# Minibinder design against a Flavobacteriaceae MORN repeat protein

The target is a MORN repeat protein from Flavobacteriaceae, or possibly one domain of it. The site consists mostly of β-strands and their connecting loops, plus a short helix.

Target sequence: MKKLILLLIILTSCKSNSQDIKEIKYSDLDIIISKDSAMVFSVNNKLLNGKYKFIYEGSTHYALGKFVDGRGEGKSEYYIDGMLKGTNELQNGLQNDLSIIYDKTGEVKWKIEMVNGKKHGLCWTKDVGEEYYIMDKKVTKEEFEDYEQNKKRQ

The starting binder has 92 residues and meets the site with an N-terminal strand, helices and loops.

Starting sequence: MLDEIRISLKELPDALAAGIVYGFPDAARKARKALESLAAGDEDELDRFLEDFFDRYGDEDFFDFGGESRDEFKEAMKDFLKDSIREQLAEQ

Modelled complex:
Amino acid sequence: MKKLILLLIILTSCKSNSQDIKEIKYSDLDIIISKDSAMVFSVNNKLLNGKYKFIYEGSTHYALGKFVDGRGEGKSEYYIDGMLKGTNELQNGLQNDLSIIYDKTGEVKWKIEMVNGKKHGLCWTKDVGEEYYIMDKKVTKEEFEDYEQNKKRQ
Amino acid sequence: MLDEIRISLKELPDALAAGIVYGFPDAARKARKALESLAAGDEDELDRFLEDFFDRYGDEDFFDFGGESRDEFKEAMKDFLKDSIREQLAEQ
């Protein structure tokens, strides 16, 4: 009897964690652009917390995101017709790590390396090719490699 | 002048609201600079921001413009942002 009750608690906990995605319309959002240039999202004066699916009513168009006190956290994804069109990685409401845009064939159109909301590293676009940045400053590939090599010198 | 920039998407067509929600997290620092410049009476930074934003996101294979052209959608977004800043300044 006690083993069965414990098993039921575990199963219900797992189900609860997988079911907490809230659906809201884009037009229900309020946005604040903070002094640190992060977007802070709210609905009815309440900051978003948890996982959300933003919808455009009557469309196949939606986004998925996670929020902590209105600030995007972790991976966000954008979809049309069930096809992934873009992703972001967010930390405390700022882009951090990789931002990717896909074309209609599902191939990468734009890939941007980011650190705390600033371009840092490779910025690749299908039509332009490779560009390199150090904290939003466009640099040559060699300048970027020298910068990264100096960081590795312990 | 502005410590924070407030944008209410209420009453906005969902297509335009979606464009703002998707684009501004990726470029929020530039968006803030553009809106601060607009509040100071200078539209040049906003024009540059919107041009760069639509170069990155403005294809119909990424956005659903709701039957409008890219240029119509861009102008609607510009007009909305200008109205939002005017309202926020007028509330002082």

All structures and binding effects described here are computed, not measured. Each design mutates the current lead, which is initially the starting binder.

## Helix 1 and the surrounding contacts

Ile7→Tyr/Asp26→Tyr/Asp61→Trp is predicted to weaken binding. The binder's Tyr7 keeps its backbone pairing with target Ile31 and adds packing on Ile31 and Ile33. Binder residue 26, in helix 1, trades hydrogen bonds to target Asn88 and Gln95 for packing on Asn88, Ser99 and Ile101, while loop residue 61 moves from target Lys104 to Ile101. The lost polar bonds may outweigh the new packing, but no mutation is isolated. The lead stands.

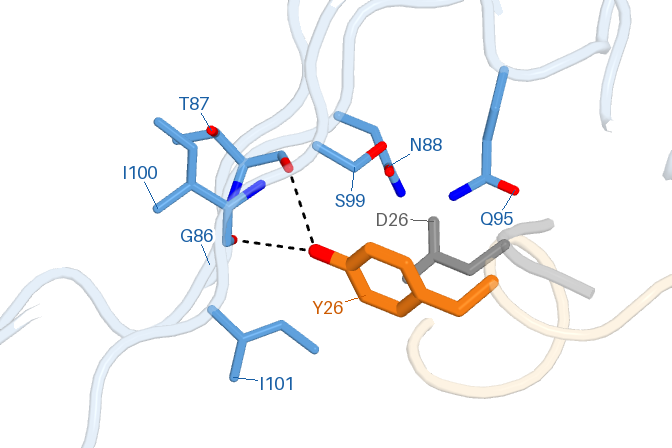
Asp26→Tyr near target Asn88, Gln95, Ser99 and Ile101, with the old side chain gray, the new one orange and the target's residues blue. In every panel, a dashed line is a polar contact in that particular model; only those that persist from model to model count as bonds in the text.

For Ala17→Gln/Ile20→Leu/Ala31→Glu, the computed result is a loss relative to the current lead. In binder helix 1, Ala17 packs against target Tyr26 and Ser27, whereas Gln17 finds no stable partner. The binder's Leu20 and Glu31 gain packing on target Ile31 and Ile33 respectively, but its Lys10 loses a backbone bond to target Ser27. Glutamine may be too long for position 17, though the other mutations could contribute. None is kept.

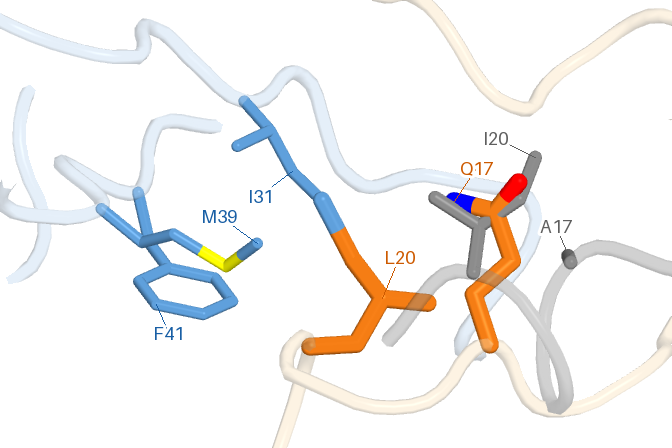
Ala17→Gln/Ile20→Leu near target Ile31, Met39 and Phe41, with the old binder superimposed on the new pose.

Modelled binding with Tyr22→Phe/Arg56→Glu holds about level, so the lead is unchanged. Without its hydroxyl, binder residue 22 loses hydrogen bonds to target Tyr26 and the backbone of Tyr62 and Ala63, yet still packs on Ala63 and Tyr78. In binder helix 3, Glu56 largely lets go of target Trp110, and neighbouring Tyr57 picks it up. The hydroxyl appears dispensable in this combination.

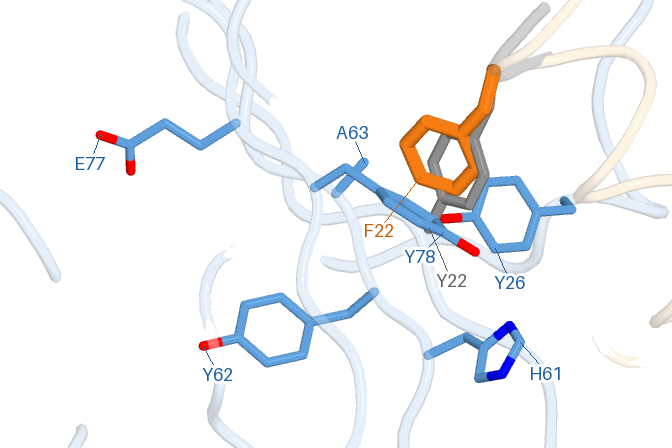
Tyr22→Phe among target Tyr26, Tyr62, Ala63 and Tyr78.

## The loop after the strand and the helix 1–2 junction

With Leu9→Ile, the binder is expected to rank below the current lead. This loop residue keeps its backbone bond to target Leu29, but its packing shifts from target Ser27 to Tyr26. The binder's Lys10 and Asp14 both lose their hydrogen bonds to Ser27. Isoleucine branches closer to the backbone, which plausibly nudges the loop off the target's short helix. Leu9 stays.

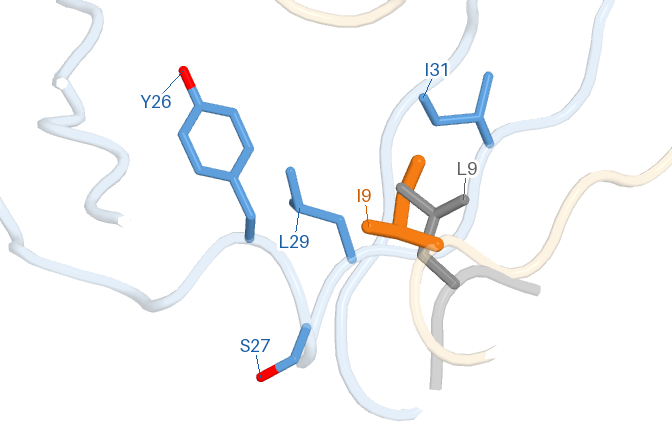
Leu9→Ile beside target Tyr26, Ser27, Leu29 and Ile31.

Swap in Asp26→Arg/Ala28→Pro and predicted binding ends up stronger. The binder's Arg26 retains a hydrogen bond to target Asn88, bonds to Ser99 in place of Gln95, and packs on Ile101. Early in helix 2, Pro28 rests on target Ser37 and Leu94, where alanine touches Met39. Binder Arg29 gives up a salt bridge to target Asp136 and bonds to the Asn116 backbone. Arginine's combination of polar tip and nonpolar stem may suit this mixed surface, and proline may steady the helix start. The pair becomes the current lead, with the credit unresolved.

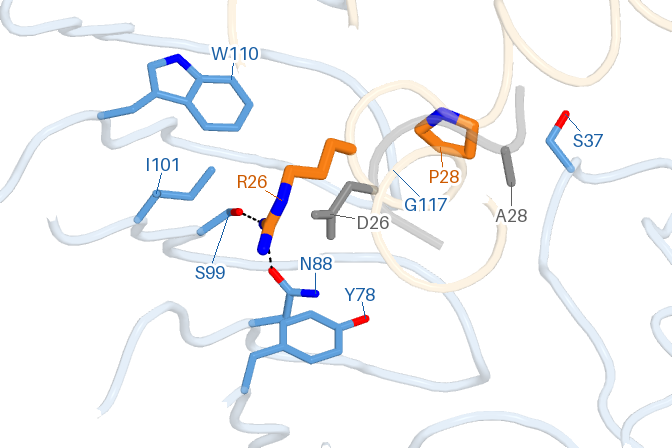
Asp26→Arg/Ala28→Pro with target Ser37, Asn88, Ser99 and Ile101.

## The loop after helix 3, helix 2 and the N-terminus

On this prediction, Phe62→Asn would make binding little different. The binder's Phe62 packs on target Ile80 and Lys85 and makes a backbone hydrogen bond to His61, while asparagine only grazes the surface. Losing the ring at so little cost suggests that this loop position carries little load. The mutation is not adopted.

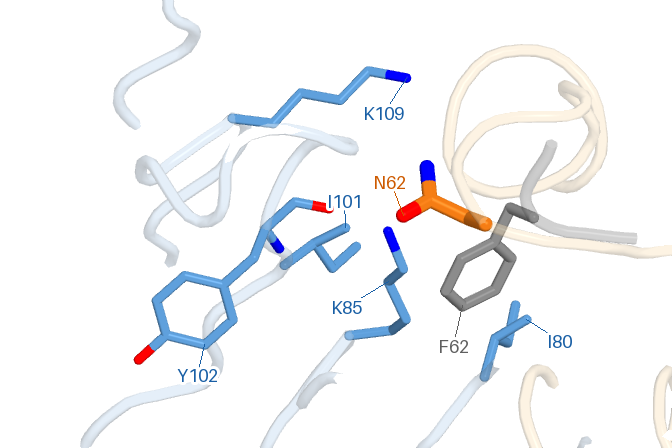
Phe62→Asn near target Ile80, Lys85 and Ile101.

Ser8→Gly/Arg32→Asp/Asp64→Tyr gives a large predicted loss and is dropped. Glycine removes the binder strand's hydrogen bond to target Asp30. In helix 2, Arg32 bonds to the backbone of target Ile33 and Ser34, but the shorter Asp32 reaches only Ser37. Binder Tyr64 scarcely meets target Tyr56, and Arg26 loses its bonds to target Asn88 and Ser99. Weakening both sides of the target's edge strand probably matters, although the effects cannot be separated.

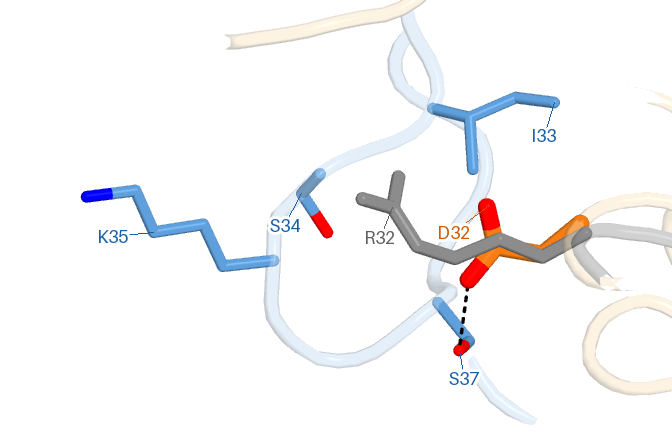
Arg32→Asp beside target Ile33, Ser34 and Ser37.

Computed binding with Asp3→Glu stays about the same. In the current lead, this N-terminal binder residue only brushes target Ile33, Ser34 and Lys35. Glutamate does likewise, so extra length with the same charge seems to offer nothing. Asp3 remains.

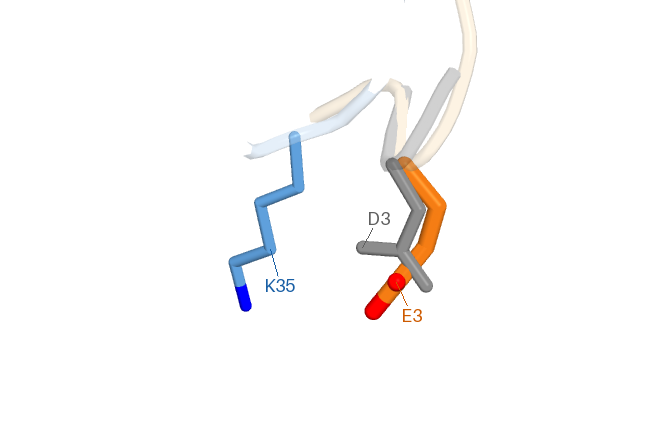
Asp3→Glu near target Lys35.

With Asp59→Gln, the binder likely ranks alongside the current lead, which stays in place. Neutralizing this loop residue removes its salt bridge to target Lys109, and binder Asp61 loses another to target Lys104. Binder Arg26 gains a bond to the target's Thr87 backbone. Either that compensates or the loop's charge pairs contribute little.

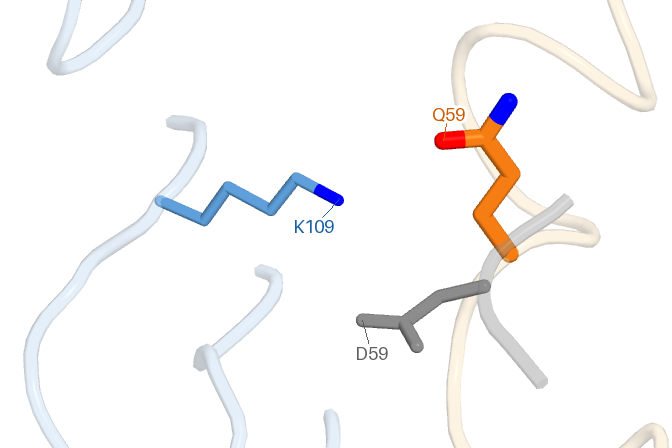
Asp59→Gln near target Lys109.

## Helices 1 and 2 and the paired strand

Swap in Ala17→Val/Phe24→Arg/Leu35→Arg and the binder is predicted to be far weaker. In the current lead, Ala17 sits against target Tyr26 and Ser27, Phe24 packs on target Ile33 and Met39, and Leu35 lies at the fringe of Ile33. The variant has no reliable modelled pose, so its contacts cannot be read. Charges beside a hydrophobic patch, or crowding at position 17, are possible causes. It is discarded.

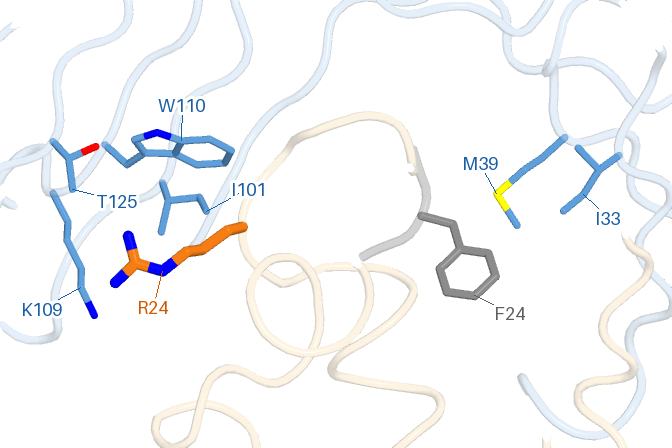
Phe24→Arg near target Ile33 and Met39, with the variant overlaid on the earlier design's pose.

Ile7→Leu would strengthen binding on this prediction, and it joins the current lead. Both residues pair the binder's strand with target Ile31 through the backbone. No contact is gained, while binder Leu9 loses packing on target Ser27 and binder Phe24 loses it on target Ile33. The gain belongs to this mutation, but the contacts do not explain it.

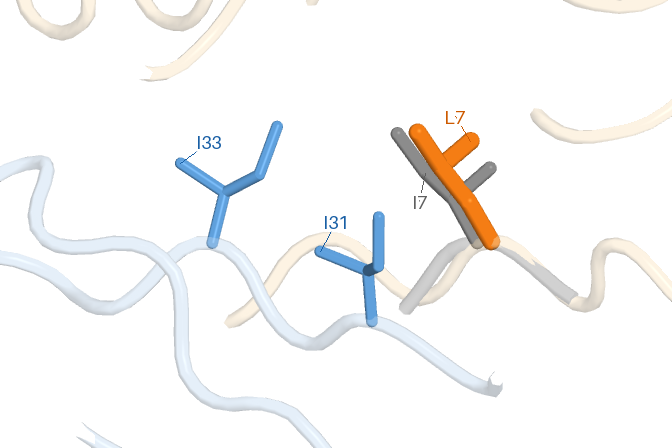
Ile7→Leu beside target Ile31 and Ile33.

## The short target helix and the outer loops

For Asp14→Phe/Asp61→Ala, the modelled outcome is a loss against the current lead. In binder helix 1, Phe14 packs among target Tyr26, Tyr56, His61 and Tyr78 but forfeits aspartate's hydrogen bond to Ser27. Binder Ala18 loses its packing on target Tyr26 and Tyr56, and Ala61 no longer rests on target Lys104. The ring may displace the helix as it enters this aromatic cluster, though the loop mutation could share the cost. Neither is retained.

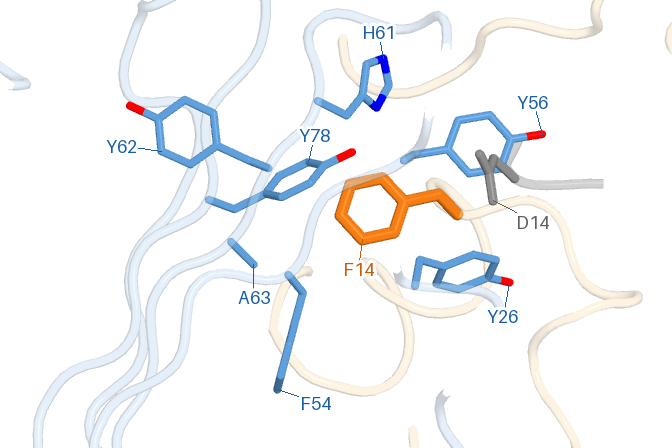
Asp14→Phe among target Tyr26, Tyr56, His61 and Tyr78, with the old binder superimposed on the new pose.

Predicted binding with Lys10→Arg/Phe24→Leu/Ala27→Met improves, making this the current lead. The binder's Arg10 keeps the backbone bond to target Ser27 and adds a salt bridge to Asp30. Its Leu24 touches target Met39 more lightly than phenylalanine does, and position 27 has no lasting target contact before or after. The salt bridge is the most visible explanation, but it is not tested alone.

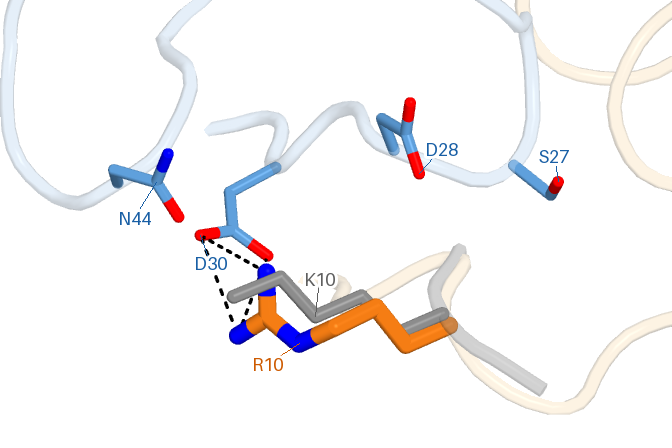
Lys10→Arg near target Ser27, Asp28 and Asp30.

With Arg26→His/Arg56→Met/Asp61→Glu, the binder is expected to rank alongside the current lead and does not replace it. Binder His26 gives up arginine's bonds to target Thr87 and Ser99 and its packing on Ile101. Met56 loses packing on target Trp110 but removes a positive charge near Lys119. Glu61 bonds to the target's Lys104 backbone and forms a salt bridge with Lys109, although it also approaches the like-charged Asp103. These effects may cancel, and Arg26 does not appear indispensable.

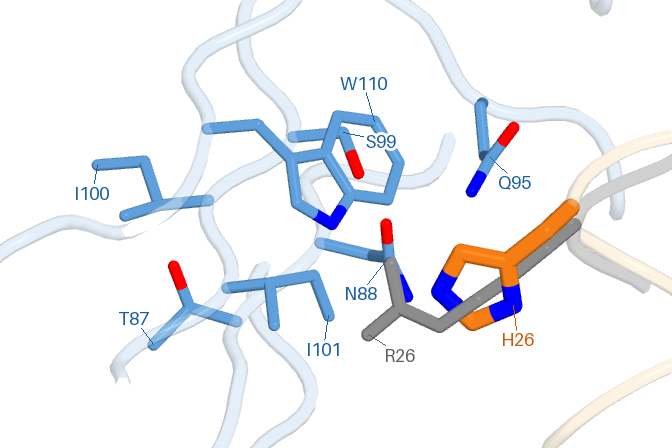
Arg26→His near target Thr87, Asn88, Ser99 and Ile101.

Swap Phe62→Asn into the current lead and computed binding ends up much the same. Here the binder's phenylalanine packs on target Ile101, while asparagine makes only glancing contacts. As in the earlier background, the ring appears optional. The lead keeps Phe62.

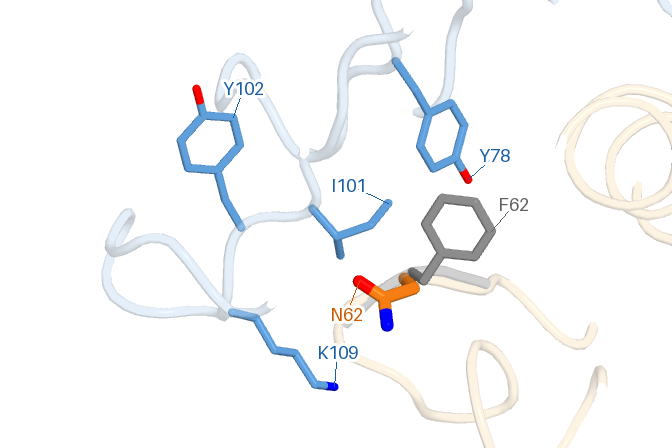
Phe62→Asn near target Tyr78, Ile101 and Lys109.

## The complete interface

The best design carries Ile7→Leu/Lys10→Arg/Phe24→Leu/Asp26→Arg/Ala27→Met/Ala28→Pro. It is predicted to bind far better than the starting binder, and its interface is modelled with confidence.

Final sequence: MLDEIRLSLRELPDALAAGIVYGLPRMPRKARKALESLAAGDEDELDRFLEDFFDRYGDEDFFDFGGESRDEFKEAMKDFLKDSIREQLAEQ

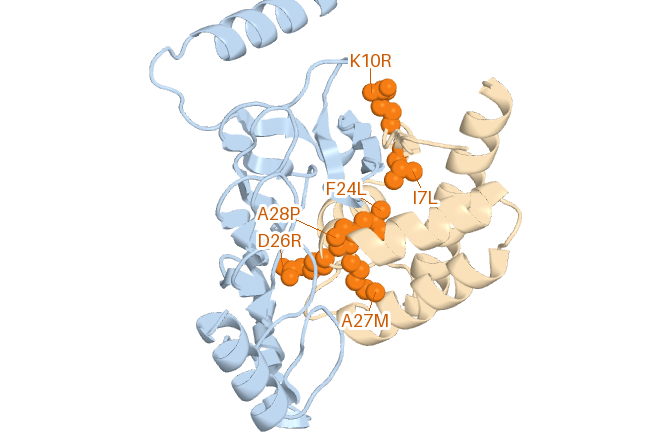
The whole final complex, with the target pale blue, the binder pale orange and side chains that differ from the start as orange spheres.

## What the target wants from a binder

The predictions favor backbone pairing of binder residues 5, 7, 9 and 10 with target Ile33, Ile31, Leu29 and Ser27. Leucine is preferred to isoleucine at both 7 and 9, the clearest single-mutation results. Binder Ser8 and Arg10 supply polar partners for target Asp30, while Asp14 bonds to target Ser27 and Arg32 reaches the backbone of target Ile33 and Ser34.

In helix 1, the favored designs keep small residues at 17 and 18 against target Tyr26, and a nonpolar side chain at 24. The untested Val21 packs among target Tyr26, Leu29, Phe41 and Phe54. Arg26 and Pro28 are favored as a pair, facing target Ser99 and Ile101, and Ser37 and Leu94, respectively. Binder positions 3, 59 and 62 tolerate the substitutions tried.

The predictions argue against bulk at 14 or 17, tyrosine at 26, arginine at 24 and 35, and shortening residues 8 and 32, though each warning comes from combined mutations. Extra aromatic packing is not favored in the designs where it comes with the loss of existing hydrogen bonds.